Reading a minibinder's interface with thioredoxin

The target is thioredoxin: MALEITDATFDEVVLKSDKPVVVDFWAAWCGPCRMVGPIIEEVSAEYDGKAVVGKVDVDANQEFAAKYGVRNIPTVLVFKNGEIVNRQVGVSPKKVYTDAIDAVL

The starting binder, 84 residues long, is: DDDDDRRLRRLYREVRRHFRRKLRSLGATLVAIKAGISPSGLFYFNLYFRPDDDDDDDYFLEYSQYIPKDDDDYDLDDYELEVR

In silico complex, binder last:
Amino acid sequence: MALEITDATFDEVVLKSDKPVVVDFWAAWCGPCRMVGPIIEEVSAEYDGKAVVGKVDVDANQEFAAKYGVRNIPTVLVFKNGEIVNRQVGVSPKKVYTDAIDAVL
Amino acid sequence: DDDDDRRLRRLYREVRRHFRRKLRSLGATLVAIKAGISPSGLFYFNLYFRPDDDDDDDYFLEYSQYIPKDDDDYDLDDYELEVR
Repeated sequence: MALEITDATFDEVVLKSDKPVVVDFWAAWCGPCRMVGPIIEEVSAEYDGKAVVGKVDVDANQEFAAKYGVRNIPTVLVFKNGEIVNRQVGVSPKKVYTDAIDAVL
Repeated sequence: DDDDDRRLRRLYREVRRHFRRKLRSLGATLVAIKAGISPSGLFYFNLYFRPDDDDDDDYFLEYSQYIPKDDDDYDLDDYELEVR
């Protein structure tokens, strides 16, 4: 299950994680975000214990979307050791996300 | 409020002009824009477009974008978009 990540929890959940972190930036008014959500849930289940997978609602949580220049959604960022190691704007196949995680395990 | 509505109309025209031109250069046609103000006050634009060499007239591609809160220095050239 993908975690809900907020402005208050982003630092601890994403930046201080000792595992790779996949972050799906989304909003309710975003049509294509509905295609990425199920993919992200599959990745979450497959990488349980190996990677952290979470979602940020950019409508309610604007601090880190702004920090990382997120303007198009969905945007999926992969973090390792507090740094972005992969950026995907728009809808991508699941393999794109799993390859990005595998590269930094 | 009147200032938000006026700003949304100006942003809509700017977004439409920019992406109509950009999509045409990428071999696509801008079909529609659904613009609004989100519950938290973000100006958002849902772009609908179709590749000019389309094999399927029943589908439009959709990209969602927004202007970050209080961002007076946005640059539409920074907004990423692919035609597929």

The site surrounds the target's W29, C30, G31 and P32. On one side lie V58, D59, Q62, A65 and A66; on the other, the loop from V70 to I73 and the strand residues R87 and V89. The binder's third strand pairs with that loop, its S64 and Y66 making backbone hydrogen bonds to target I73 and R71.

Every structure and every shift in binding here is computed, and none has been checked by experiment. Mutations are always in the binder, and each candidate is compared with the parent sequence, the best design so far.

We begin with A32G/P39E/Y66F. A32 has no steady contact, P39 grazes target D59, and Y66 lies against target W29, V58 and R71 while hydrogen bonding to the V70 backbone. Is the predicted effect on affinity positive, negative or null? Negative. F66 keeps the packing but loses the bond to V70, and binder S38, S40 and E62 each give up contact. The loosening is too scattered to blame on one mutation.

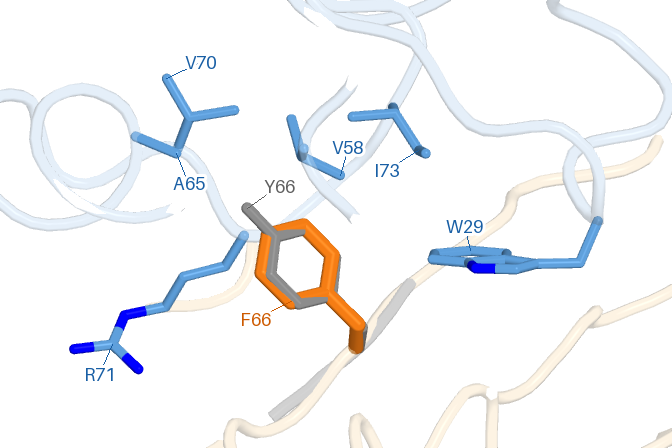
Y66F beside target W29, V58, V70 and R71, with the old side chain gray, the new one orange and the target blue. These views use one predicted model apiece and draw its polar contacts as dashes; the text goes by what most predictions agree on, which may be fewer bonds.

In Q65K/D78S/E80Y, Q65 rests on target N72, D78 brushes R71, and E80 bonds to N72 through its backbone and touches V89. Does this cost us binding? Yes, the predicted loss is large. Y80 keeps only V89, and K65 scarcely reaches the target. Removing acids and adding a lysine probably suits the neighbourhood of positively charged R71 poorly.

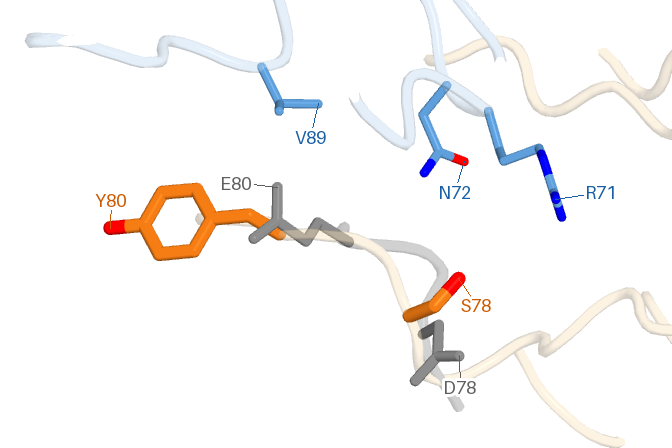
E80Y and D78S with target R71, N72 and V89.

Take S38Y/S40A/Q65H. Both serines hydrogen bond to target D59, S38 also touches W29, S40 also bonds to Q62, and Q65 meets N72. Does the change favour binding or disfavour it? The prediction strongly disfavours it. No reliable pose emerges, so we cannot read new contacts, though losing both small hydroxyl side chains beside D59 is a plausible cause.

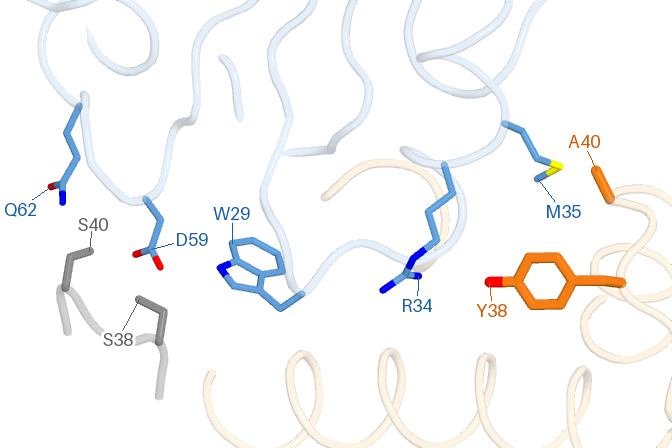
S38Y and S40A, overlaid on the earlier design's pose, near target W29, D59 and Q62.

S38T/L42F/Q65L revisits S38 and Q65, and replaces L42, which skims target W29, V58, D59 and Q62. Does predicted binding rise? No, it falls sharply. T38 still bonds to D59 and F42 leans on D59 and Q62, but binder S40 loses its bond to Q62 and L65 makes only glancing contact. The extra bulk may crowd this corner.

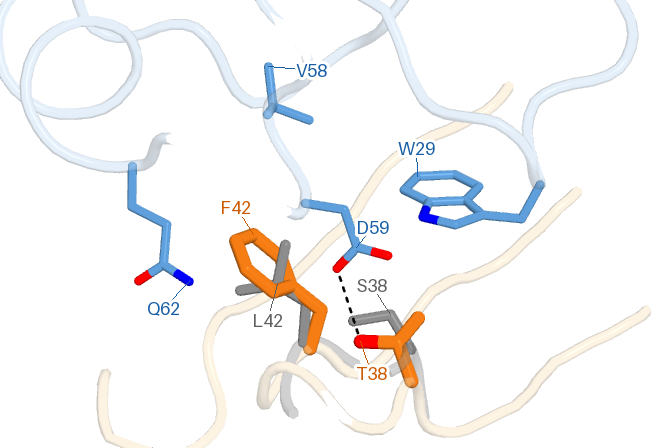
L42F and S38T with target W29, V58, D59 and Q62.

Now E62K/P68L/E80Q. E62 covers target G31 and P32, P68 grazes R71, and E80 holds N72 and V89. Does this weaken or strengthen the grip? It greatly weakens the modelled grip. All three replacements touch only lightly, and binder N46 loses its hydrogen bond to the W29 backbone, suggesting that the binder sits less snugly overall.

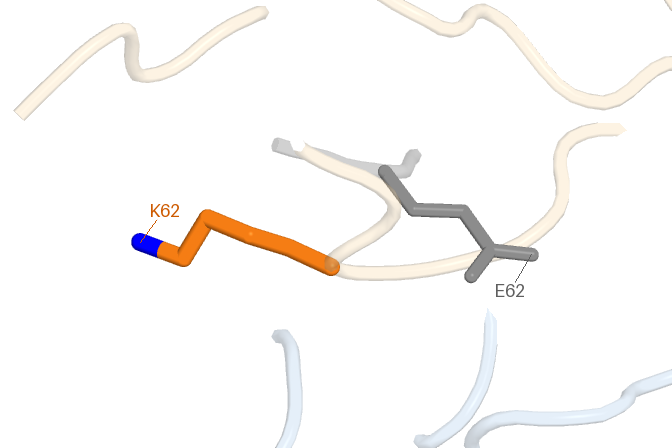
E62K, with the old binder overlaid on the new pose and no target residue near enough to draw.

In L61Y/E62W/Y79F, L61 has no steady contact, E62 lies over target G31 and P32, and Y79 lies against R71. Does the binder bind better? No, it is predicted to bind worse. W62 and F79 retain the old partners, and F79 adds N72, so the contacts do not explain the decline.

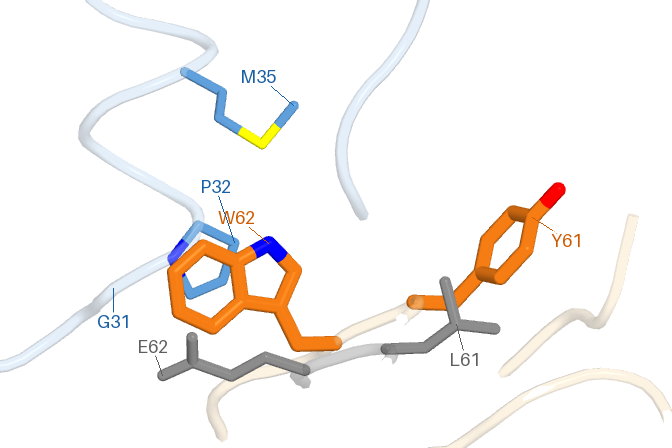
E62W and L61Y near target G31, P32 and M35.

Consider S40E/L42N/E80D. S40 bonds to target D59 and Q62, L42 sits loosely nearby, and E80 reaches N72 and V89. What sign does the effect on affinity take? Negative, by prediction. N42 bonds to D59, but E40 loses the serine's hydrogen bonds and puts an acid beside an acid. The shorter D80 hardly touches N72, and binder N46 and E62 lose their holds too.

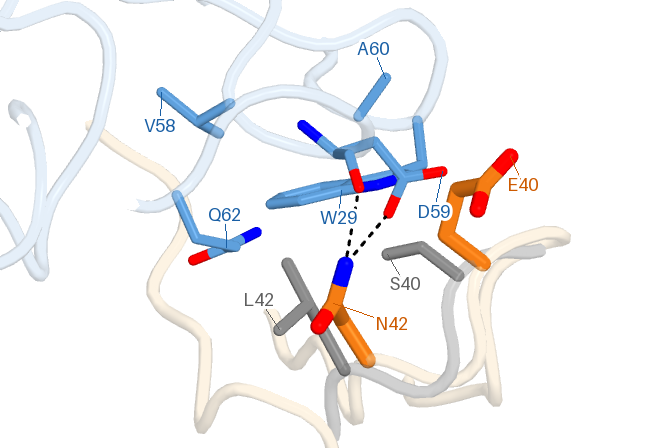
S40E and L42N with target V58, D59 and Q62.

In S40G/Q65M/P68M, we give up the serine's side-chain bonds to target D59 and Q62, the glutamine against N72, and a proline that brushes R71. Is there a cost? No, predicted binding gains, and this becomes the parent sequence. G40 bonds to D59 and Q62 through its backbone, M65 stays on N72, and M68 reaches Q62 and A66. Binder L42 settles against V58 and Q62, and Y63 against N72. Glycine may allow a closer approach while methionine fills open space, but the three share the credit.

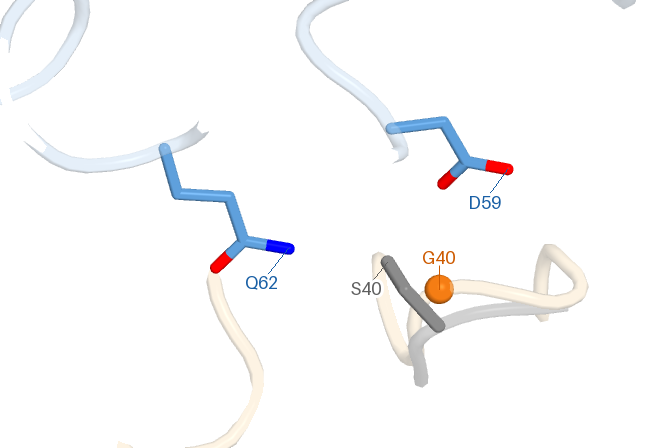
S40G with target D59 and Q62.

Next is M65L/Y66F/L81I. M65 touches target N72, Y66 still bonds to V70 beside W29, V58 and R71, and L81 has no steady partner. Is binding favoured or disfavoured? Neither, the prediction suggests, and the parent stays. L65 keeps N72, and F66 keeps its packing and backbone pairing, so the tyrosine hydroxyl looks dispensable here.

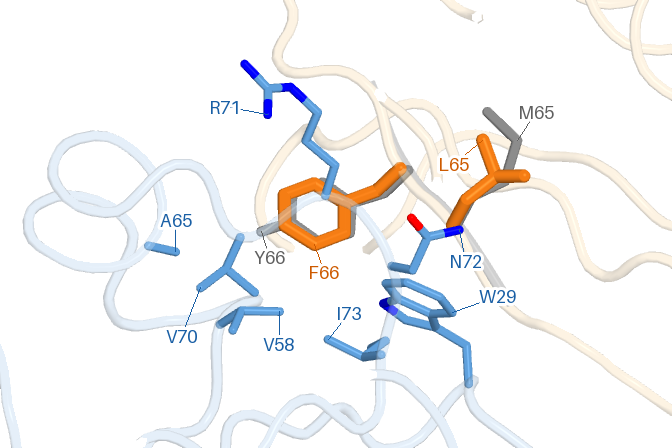
Y66F and M65L with target W29, V58, V70, R71 and N72.

With S64M/Y66M/M68V we alter both strand-pairing residues, S64 beside target C30 and Y66 beside W29, plus M68 on Q62 and A66. Does binding rise? No, the computed binding falls. Both new methionines keep the pairing and touch more of the target, yet V68 retreats, and binder N46 and E80 lose hydrogen bonds. Added bulk in the centre may unseat its neighbours.

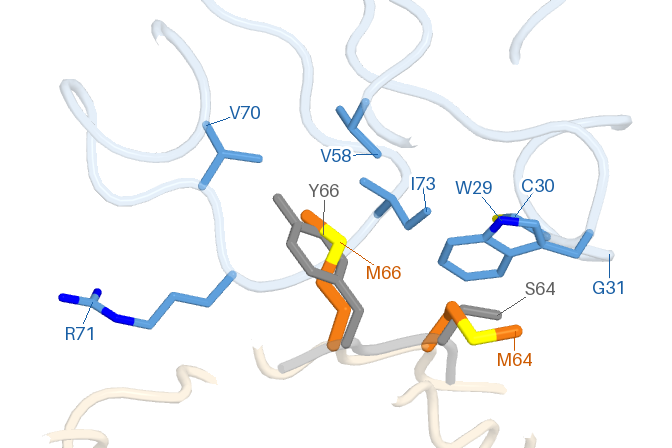
Y66M and S64M with target W29, C30, V58, R71 and I73.

N46I/E62T/Y79E replaces the asparagine bonded to the target's W29 backbone, the glutamate on G31 and P32, and the tyrosine on R71. Is the grip weaker or stronger? Much weaker, as modelled. Isoleucine's side chain cannot hydrogen bond, T62 only skims P32, and E79 leaves R71. A new salt bridge from binder D71 to target R71 apparently cannot compensate.

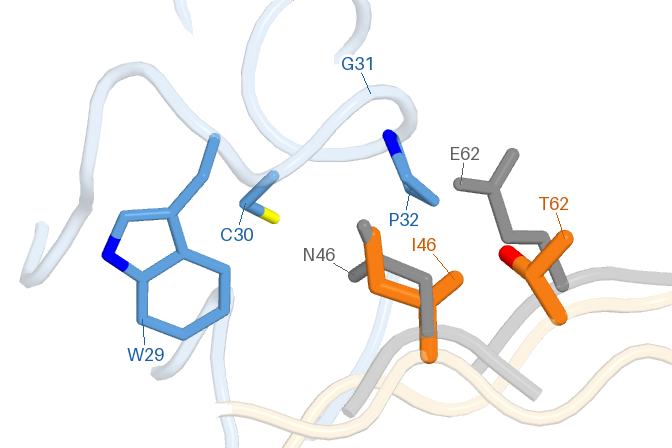
E62T and N46I with target W29, G31 and P32.

In Y63H/M65T/Y79L, Y63 and M65 both rest on target N72, and Y79 on R71. Does binding improve? No, it is expected to be worse. H63 and T65 both hydrogen bond to N72, T65 also bonds to the R71 backbone, and L79 stays on R71. Exposed hydrogen bonds compete with water, so they may not repay the loss of larger side chains.

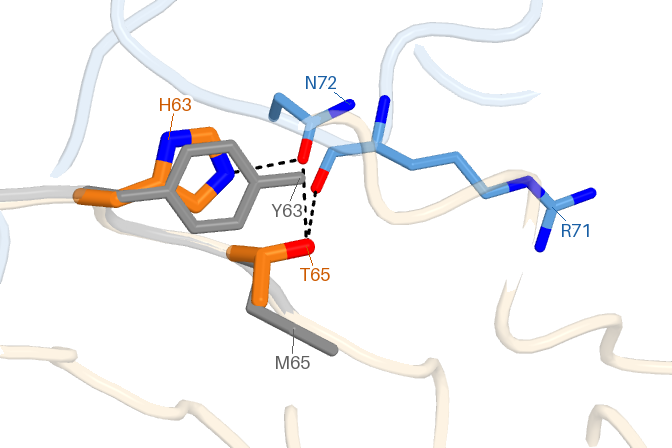
M65T and Y63H with target R71 and N72.

Turn to P39F/N46I/E80I. P39 grazes target D59, N46 bonds to W29, and E80, in this parent, forms a salt bridge with R87 besides meeting N72 and V89. Is the effect positive, negative or null? The predicted effect is negative. F39 adds no firm contact, I46 merely brushes W29, and I80 keeps only V89. The lost polar interactions are the likely reason.

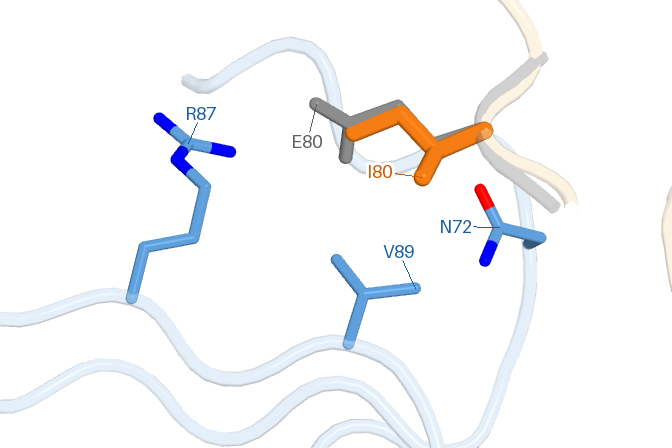
E80I with target N72, R87 and V89.

In P39K/K69P/D78K, P39 is marginal, K69 has no steady contact, and D78 now forms a salt bridge with target R71. Do we lose anything? No, predicted binding holds about level, and we keep the parent. K78 still lies against R71 despite the like charge, and the other two remain peripheral. That salt bridge seems to count for little, perhaps because it is exposed.

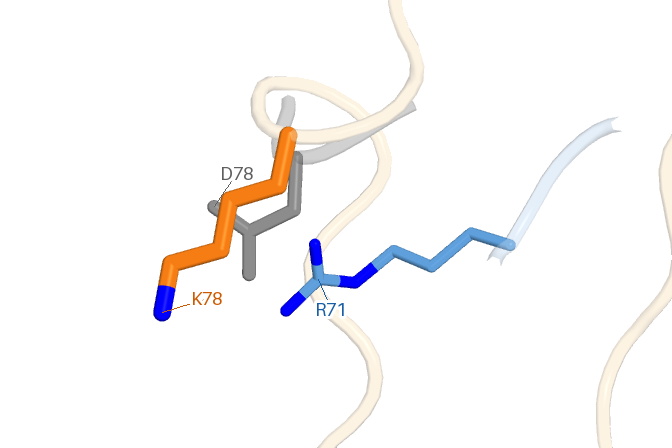
D78K with target R71.

What of Y44K/Y66F/D77R? Y44 touches target W29, Y66 sits among W29, V58 and R71 with its bond to V70, and D77 has no steady contact. Does this favour binding? It does in the prediction, and we have a new parent sequence. K44 stays against W29, where a lysine can complement an aromatic ring. F66 trades the V70 bond for contact with I73, binder S38 regains W29, and M68 adds A65. Since Y66F has also appeared in worse and level candidates, we cannot credit it alone.

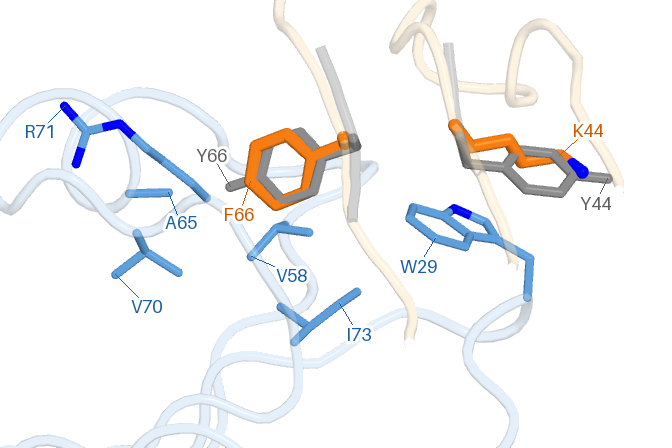
Y66F and Y44K with target W29, V58, R71 and I73.

In S64F/M65N/Y79Q, the outgoing residues touch target C30, N72 and R71 respectively. Does predicted binding go up? No, it drops steeply. F64 spreads over W29, C30 and P32, and Q79 bonds to N72, but N65 nearly loses contact and binder N46 loses its bond to W29. As with methionine, a large residue at 64 may wedge the neighbouring surfaces apart.

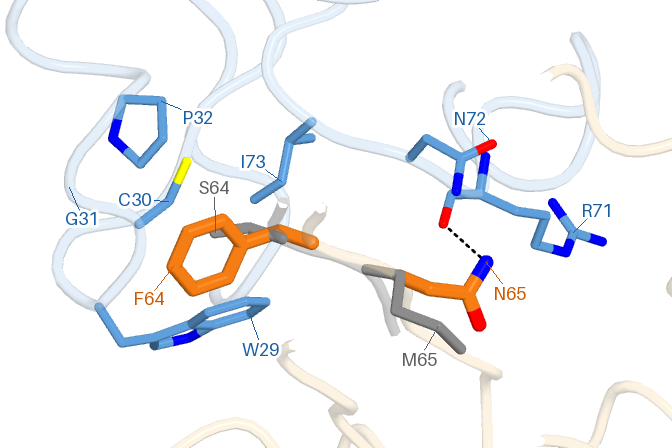
S64F and M65N with target W29, C30, P32 and N72.

Take S38D/Y63S/Y79L, where S38 bonds to target D59 beside W29, Y63 rests on N72, and Y79 on R71. Does the grip weaken or strengthen? It is predicted to weaken greatly. D38 faces the like-charged D59, and binder G40 loses its bond there, which suggests repulsion. L79 keeps R71, but S63 and M65 both slip from N72.

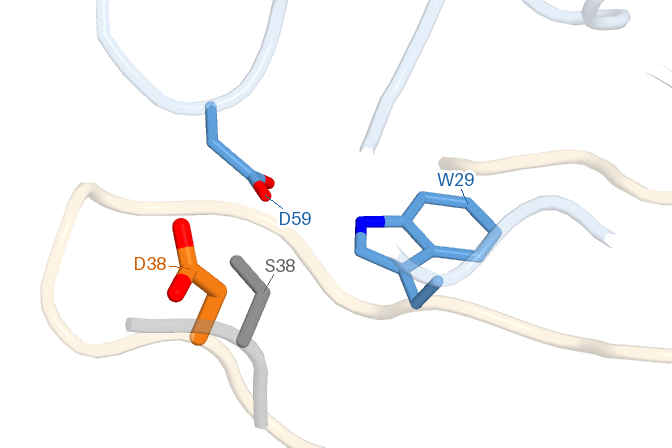
S38D with target W29 and D59.

The best design carries S40G/Y44K/Q65M/Y66F/P68M/D77R and has a confidently modelled interface, with predicted binding far better than at the start: DDDDDRRLRRLYREVRRHFRRKLRSLGATLVAIKAGISPGGLFKFNLYFRPDDDDDDDYFLEYSMFIMKDDDDYDLRDYELEVR

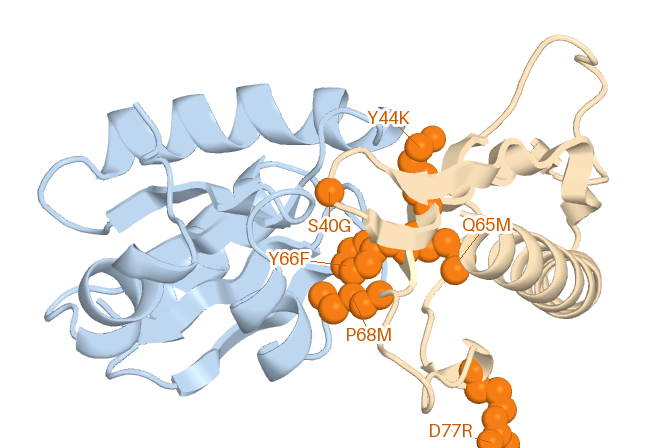
The final complex, target pale blue and binder pale orange, with side chains that differ from the start as orange spheres.

So what does thioredoxin want? Remembering that no mutation was tried alone, the predictions favour a strand paired with target R71 and I73, with a small serine at binder position 64 and an aromatic ring at 66 against W29 and V58. Around W29 and P32 they favour N46 as a hydrogen bond donor, K44 alongside the ring, and E62. Near target D59 and Q62 they favour a small hydroxyl at 38, glycine at 40, leucine at 42 and the long reach of methionine at 68. Around target R71 and N72 they favour tyrosines at 63 and 79, methionine or perhaps leucine at 65, and glutamate at 80 reaching R87.

The predictions argue against acids facing target D59, bulk at binder positions 38 and 64, and trading broad packing at N72 for small polar side chains. They also warn against new contacts that come at the expense of the hydrogen bonds made by N46 and E80.